The target is a sensor histidine kinase from Selenomonadaceae, or possibly one domain of it. Its binding site lies mainly across β-strands, where Tyr38, Leu40 and Tyr42 offer hydrophobic surface alongside several threonines and the acidic Asp77 and Glu79.

Target sequence: DEEEVVYRVVQEGITNANRHGHAERQTITITVEQGKIYLLLYDDGEGAPVDAHGRVKEGFGLKHMKVRVGLLHGSVDYESGQAIGTRGFSLNVIIPERKDAEDFERKDR

The binder is a 115-residue nanobody, numbered sequentially along its chain.

Starting sequence: QVQLQESGGGLVQAGGSLRLSCAVSGIDSSTYVMYWYRQAPGKQRELVAIINVPGQKVYADSAKGRFTISRDNTKNTVYLQMDNLKPEDTAVYYCNASRSGTHYWGQGTQVTVSS

Folding the sequences together gives this model.
Amino acid sequence: DEEEVVYRVVQEGITNANRHGHAERQTITITVEQGKIYLLLYDDGEGAPVDAHGRVKEGFGLKHMKVRVGLLHGSVDYESGQAIGTRGFSLNVIIPERKDAEDFERKDR
Amino acid sequence: QVQLQESGGGLVQAGGSLRLSCAVSGIDSSTYVMYWYRQAPGKQRELVAIINVPGQKVYADSAKGRFTISRDNTKNTVYLQMDNLKPEDTAVYYCNASRSGTHYWGQGTQVTVSS
Repeated sequence: DEEEVVYRVVQEGITNANRHGHAERQTITITVEQGKIYLLLYDDGEGAPVDAHGRVKEGFGLKHMKVRVGLLHGSVDYESGQAIGTRGFSLNVIIPERKDAEDFERKDR
Repeated sequence: QVQLQESGGGLVQAGGSLRLSCAVSGIDSSTYVMYWYRQAPGKQRELVAIINVPGQKVYADSAKGRFTISRDNTKNTVYLQMDNLKPEDTAVYYCNASRSGTHYWGQGTQVTVSS
């Protein structure tokens, strides 16, 4: 569900900032507006490595997160400071809330 | 043709203010994450501020409390209000639009803060 995916996005962002980026600071902002959950995570770490074209070399965690967010019809955007010769990693995620996910299972009880 | 054009730079005394503009054409900037970066001579380019699609904002430590990023979607323009300027703010300031691996850069605008 949406809450579980939000939790895993935050976990992945924290893990990347600390384990791989060696960030000194991380900002995590979560807002819910108009039926959507918006996450902005930024850390001042080393950023994710990039290929020769400046595209982030996605690790398994980022790929898995994109799949899970995509199953909820959300979007994932990220940028690495390494693409422009600097530090930092920015992660922007949008997750639509389920409009009405309640089944009538309570009725069936 | 996508174009990001910064303006509003110039020479200002310490303690003064400037407002930078990044006029965007060829794309709808409201669907991109927008950044301000700066680069002083002989230094690495560094982040100043981020404003993402819903309007969430991040500031580098050097900018907090003095700079404000904002967006006017009706003008397809992003702003950086810079108050209480210091000589160390002297740099070329660049805006950047980014979405899903696509990057567009402006040419930069020079800000010079004299003591």

Every structure and effect on binding here comes from computation, not experiment. Each variant is built on and compared with the template, the best design so far. Edits always refer to the binder.

We begin with G101Y in CDR3, where the glycine only grazes target Glu79. With G101Y in place, predicted binding stays about level. The tyrosine merely brushes target Glu58 and Lys66, apparently too lightly to matter.

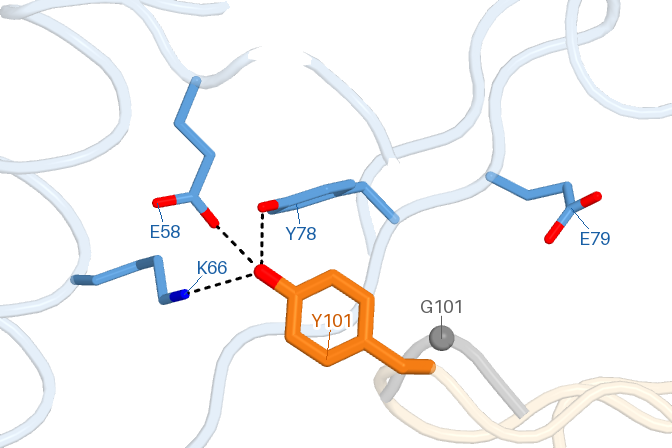
G101Y near target Glu58, Lys66, Tyr78 and Glu79, with the old side chain gray, the new one orange and target residues blue. Dashes in these pictures mark polar contacts in a single prediction; the text goes by what most predictions agree on, which may be fewer bonds.

The next variant combines I50N and S98G. Ile50 in CDR2 rests on target Tyr42, and Ser98 in CDR3 on target Glu79. For this pair, the model expects binding to fall sharply. It cannot place the binder reliably, so the new contacts are unknown. Losing a hydrophobic partner for Tyr42 and loosening CDR3 are both plausible costs.

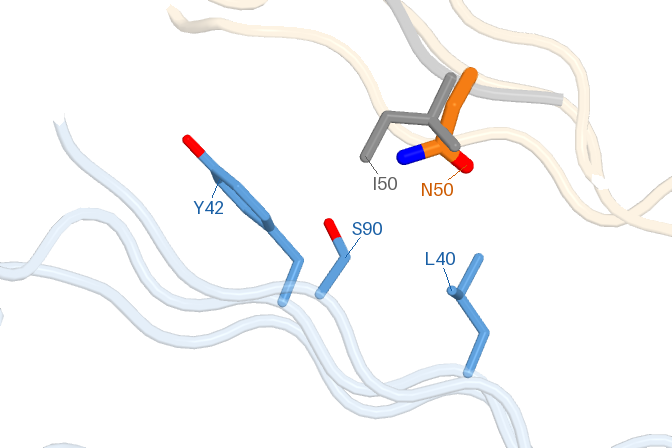
I50N with target Leu40, Tyr42 and Ser90.

His103 in CDR3 lies against target Glu79 and hydrogen-bonds to it. H103D in the binder is likely on par with the template. The aspartate puts like charges close together, while binder Tyr35 gains contact with target Ser90, perhaps in compensation.

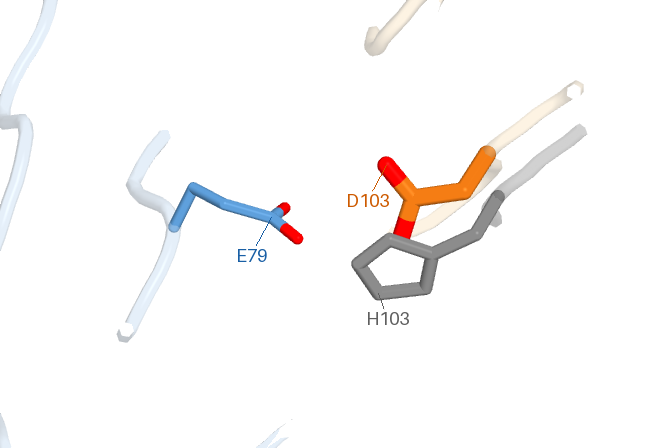
H103D with target Glu79.

I50W and P54V change two CDR2 residues that meet target Tyr42 and Tyr38, respectively. For binding to the target, the pair is predicted to be very harmful. No dependable pose emerges. Tryptophan may be too bulky, though this variant cannot separate the edits.

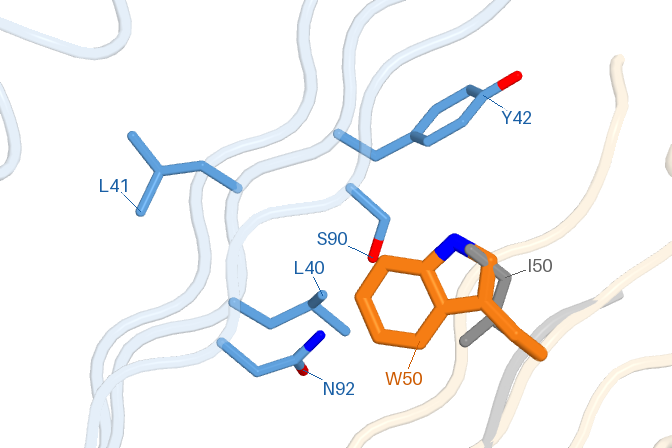
I50W, laid onto the template's pose, with target Leu40, Tyr42, Ser90 and Asn92.

Now take I50Y with N52H, replacing the isoleucine on target Tyr42 and a CDR2 asparagine that hydrogen-bonds to target Asn92. Should these edits be adopted, the target is expected to be held more weakly. The pose is again uncertain, and two added rings could crowd the sheet.

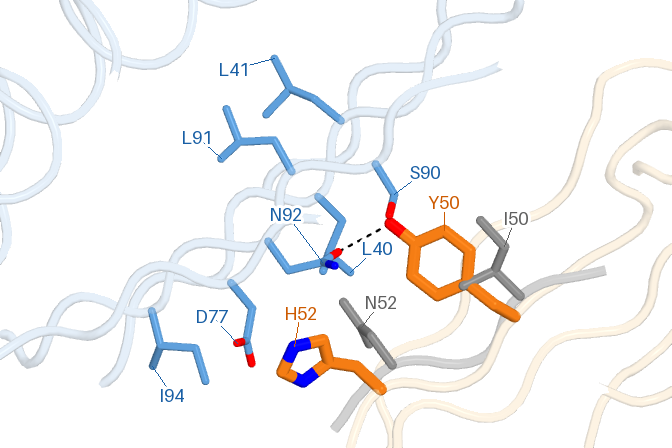
I50Y and N52H with target residues including Leu40, Ser90, Asn92 and Ile94.

Y35Q and H103Y alter two residues touching target Glu79. Tyr35, in CDR1, also hydrogen-bonds to target Ser90. In this binder, the pair reduces predicted binding. Gln35 bonds to Glu79 and Tyr103 leans on it, but the Ser90 bond and the histidine's bond are gone. The new arrangement apparently repays only part of the loss.

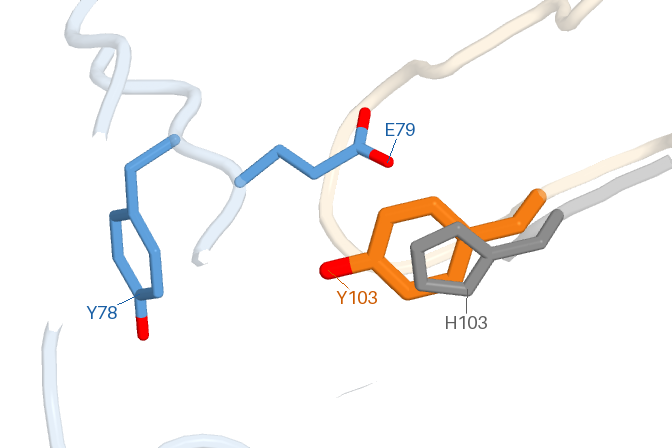
H103Y with target Tyr78 and Glu79.

I50L and P54D return to the residues facing target Tyr42 and Tyr38. With both in place, predicted binding falls steeply, and the binder has no trustworthy placement. Leucine branches differently from isoleucine, and aspartate brings charge to an aromatic contact, so either could be responsible.

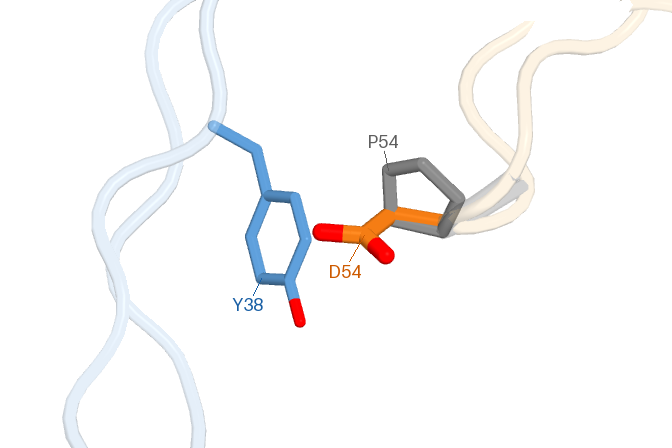
P54D, laid onto the template's pose, with target Tyr38.

Next come P54V and K57T in CDR2, where Pro54 sits on target Tyr38 and Lys57 skims target Leu40. For these edits, the model expects binding to rise, and the variant becomes the template. Val54 keeps the Tyr38 contact, and Thr57 lightly touches target Thr29 and Leu40. Such similar contacts do not explain the gain. Valine is evidently acceptable here, which casts suspicion on tryptophan in the earlier I50W pair.

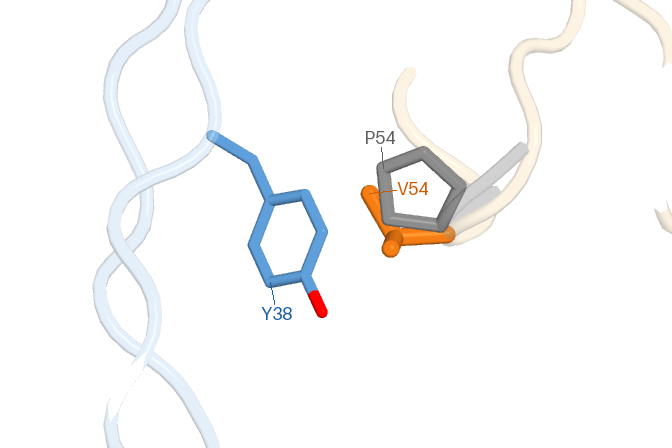
P54V with target Tyr38.

Y35F removes the hydroxyl from the tyrosine that contacts target Glu79 and bonds to target Ser90. The result is likely about as good a binder as the template. Phenylalanine retains only a faint touch on Ser90, suggesting that the hydrogen bond is dispensable.

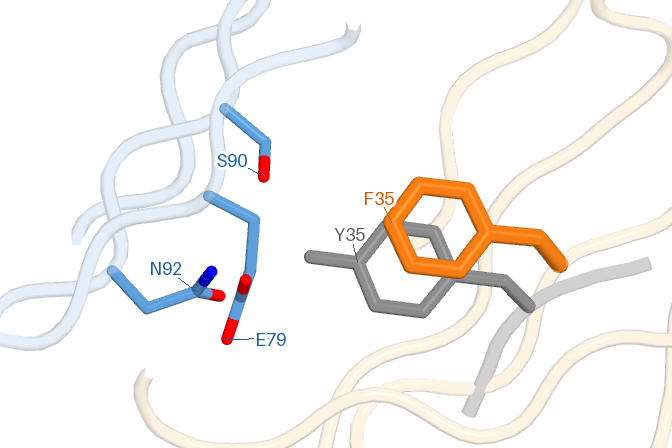
Y35F with target Glu79, Ser90 and Asn92.

V54P restores the proline by target Tyr38, and Q56F accompanies it in CDR2. Gln56 lies across target Thr29, Tyr38 and Leu40, hydrogen-bonding to Thr31 and to the backbones of Thr29 and Tyr38. For binding, this pair is predicted to be severely harmful. Pro54 still meets Tyr38, but Phe56 rests only on Thr29 and Thr31. Binder Gln44 and Asn52 also lose their bonds to target Gly85 and Asn92. The rigid ring may fit badly and shift the binder, although reverting position 54 could contribute.

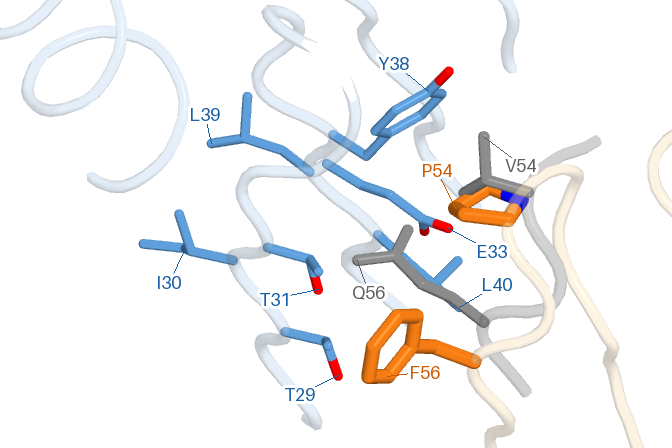
Q56F and V54P with target residues including Thr29, Thr31, Tyr38 and Leu40.

Q56L replaces the same glutamine, together with S100L in CDR3, where the serine's backbone bonds to target Asp77. Should both be adopted, the model has the target held more tightly, so this becomes the template. Leu56 gives up the hydrogen bonds but nestles against target Thr29, Ile30, Thr31, Tyr38, Leu39 and Leu40. Leu100 keeps the backbone bond and also leans on Asp77. Binder Val53 and Val54 gain contact with target Tyr38 and Glu33, respectively, while binder Asn52 loses its bond. Broader nonpolar contact probably outweighs the lost bonds, but neither leucine can take sole credit.

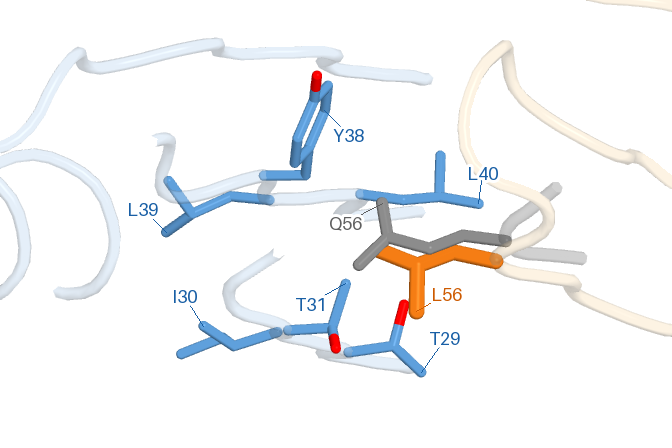
Q56L with target Thr29, Ile30, Thr31, Tyr38, Leu39 and Leu40.

S29D changes a CDR1 serine with no lasting contact with the target. In this binder, S29D boosts predicted binding and is carried into the template. Asp29 also stays clear of the target. Binder Asn52 regains its bond to target Asn92, while binder Ser98 lets go of target Glu79. The effect seems indirect, perhaps through loop shape.

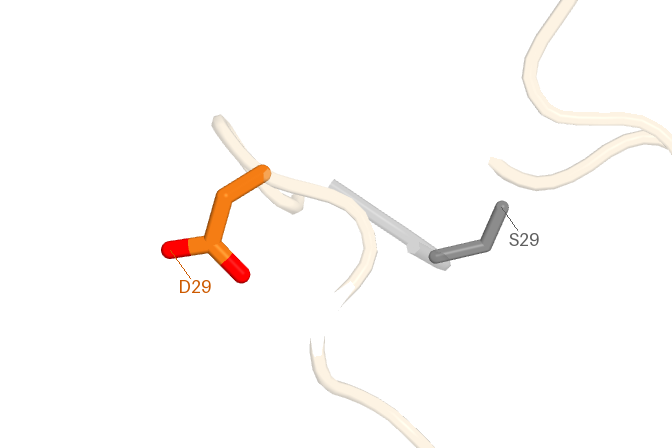
S29D, with the old binder laid onto the new pose and no target residue close enough to draw.

Consider V58A with R99A. Val58 in CDR2 covers target Thr27, Leu40 and Tyr42, whereas Arg99 in CDR3 just reaches target Asp77. With both alanines in place, predicted binding is little changed. Ala58 loses Leu40 but keeps the other two contacts, and Ala99 still grazes Asp77. A small nonpolar group may suffice at position 58.

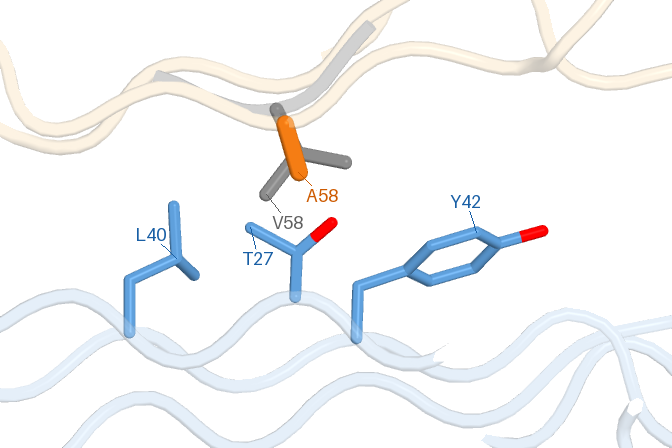
V58A with target Thr27, Leu40 and Tyr42.

H103N revisits the histidine bonded to target Glu79. For H103N, the model expects binding to hold roughly steady. Asparagine makes only slight contact with Glu79, and binder Tyr35 now rests against that glutamate. As with H103D, the histidine's bond appears expendable.

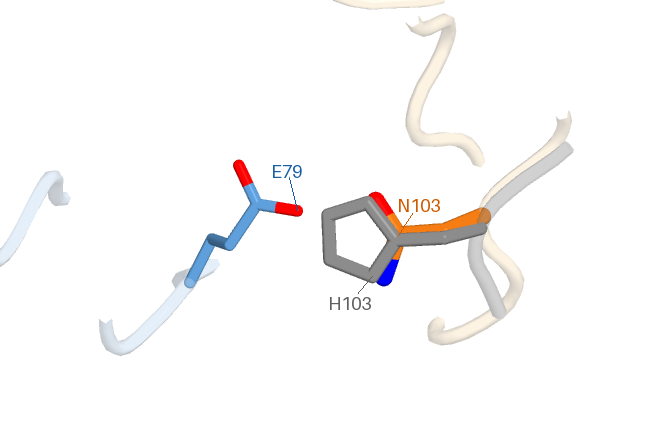
H103N with target Glu79.

V54W and V58S replace one valine touching target Glu33 and Tyr38 and another touching target Thr27, Leu40 and Tyr42. Together they make what is likely a far poorer binder than the template, with no reliable pose. Tryptophan may overfill its space, or serine may be too polar for the hydrophobic patch.

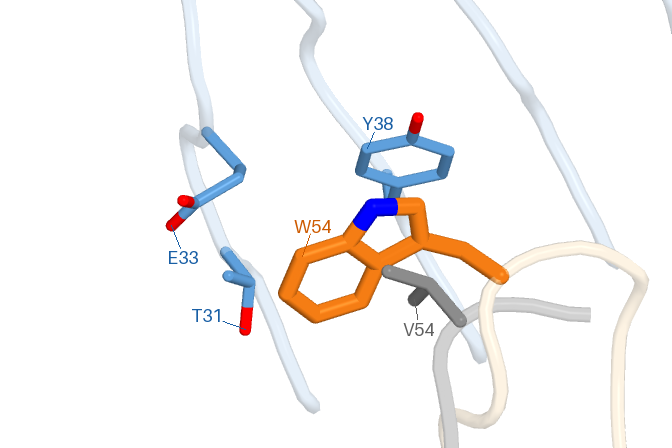
V54W with target Thr31, Glu33 and Tyr38.

L56K and T57W replace the leucine spanning target Thr29 to Thr31 and Tyr38 to Leu40, and the threonine that skims Thr29 and Leu40. For binding, the pair is predicted to be harmful. Lys56 keeps only glancing contacts, Trp57 finds no consistent partner, and binder Asn52 loses its bond to target Asn92. Giving up the leucine's close fit is a plausible cause.

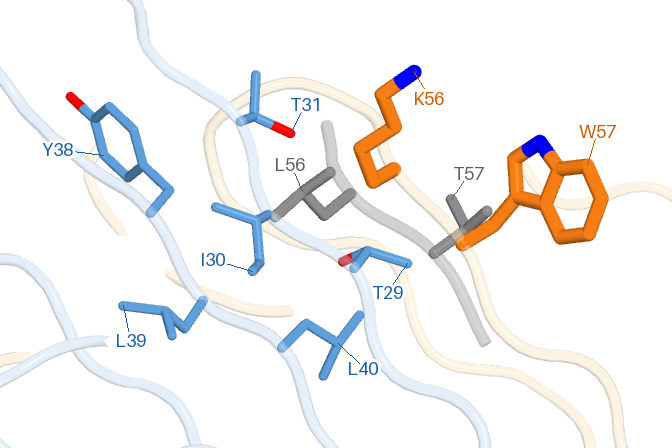
L56K and T57W with target residues including Thr29, Thr31, Tyr38 and Leu40.

V33T and Y35F change CDR1, where Val33 rests on target Asn92 and Tyr35 bonds to target Ser90. Should they be adopted, the expected hold on the target weakens. Thr33 hardly reaches Asn92, and Phe35 trades the Ser90 bond for contact with target Glu79. Y35F alone was about neutral on an earlier template, which points to V33T without proving it.

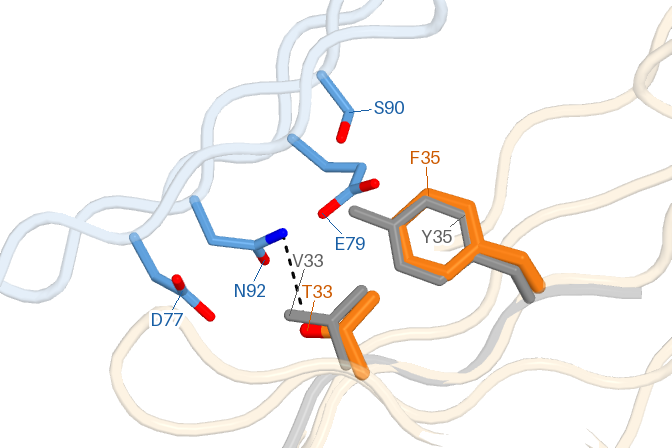
Y35F and V33T with target Asp77, Glu79, Ser90 and Asn92.

N52Y replaces the asparagine that hydrogen-bonds to target Asn92. In this binder, N52Y greatly reduces predicted binding and leaves the pose unresolved. Losing the bond seems insufficient as an explanation, because the variant with Q56L and S100L improved without it. More likely the ring does not fit, which would also agree with the variant containing N52H.

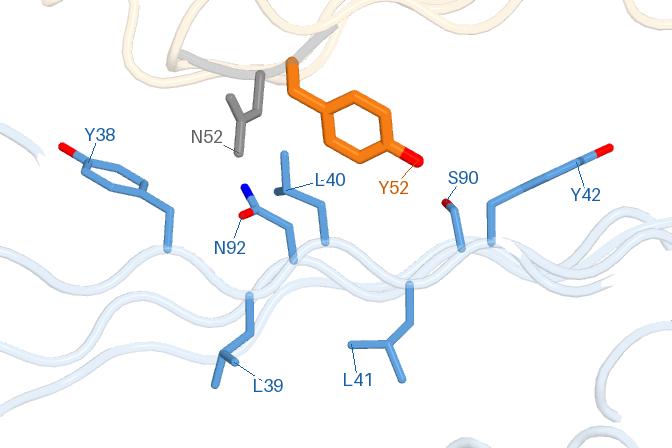
N52Y with target residues including Tyr38, Leu40, Tyr42 and Asn92.

The best design overall carries S29D, P54V, Q56L, K57T and S100L. It is predicted to bind far better than the starting nanobody, and its modelled interface is confident.

Final sequence: QVQLQESGGGLVQAGGSLRLSCAVSGIDDSTYVMYWYRQAPGKQRELVAIINVVGLTVYADSAKGRFTISRDNTKNTVYLQMDNLKPEDTAVYYCNASRLGTHYWGQGTQVTVSS

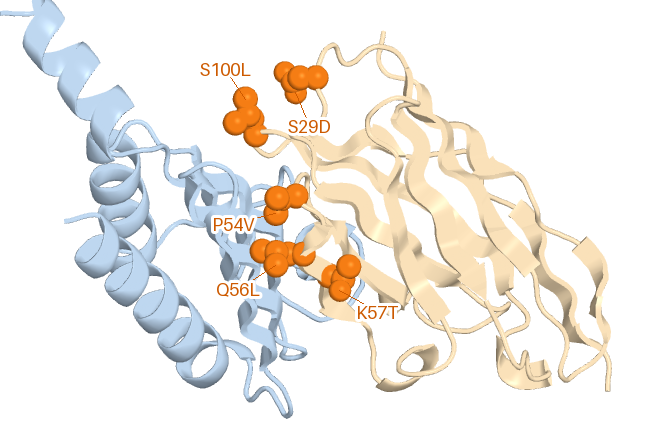
The final complex, with the target pale blue, the binder pale orange and side chains that differ from the start shown as orange spheres.

The predictions favor a CDR2 that covers target Tyr38, Leu40 and Tyr42 with modest aliphatic side chains: Ile50, Val53, Val54, Leu56 and valine or alanine at 58. Every variant replacing Ile50 fares worse, although each carries a second edit. Facing target Asn92, the preferred binder residues are Val33 and the compact, polar Asn52. CDR3 makes backbone bonds to target Asp77, while its positions 99, 101 and 103 appear more permissive.

The framework contacts are present from the start and remain untested. Binder Tyr37 and Trp105 meet target Ile84, Leu47 meets target Tyr42, Gln44 and Arg45 bond to target Gly85 and Thr86, and Asp61 forms a salt bridge with target Arg25.

Above all, the predictions argue against tyrosine at binder position 52. From paired edits, they also discourage aromatic rings at 50, 54 and 56, charge at 54 and 56, and polar replacements at 33, 50 and 58.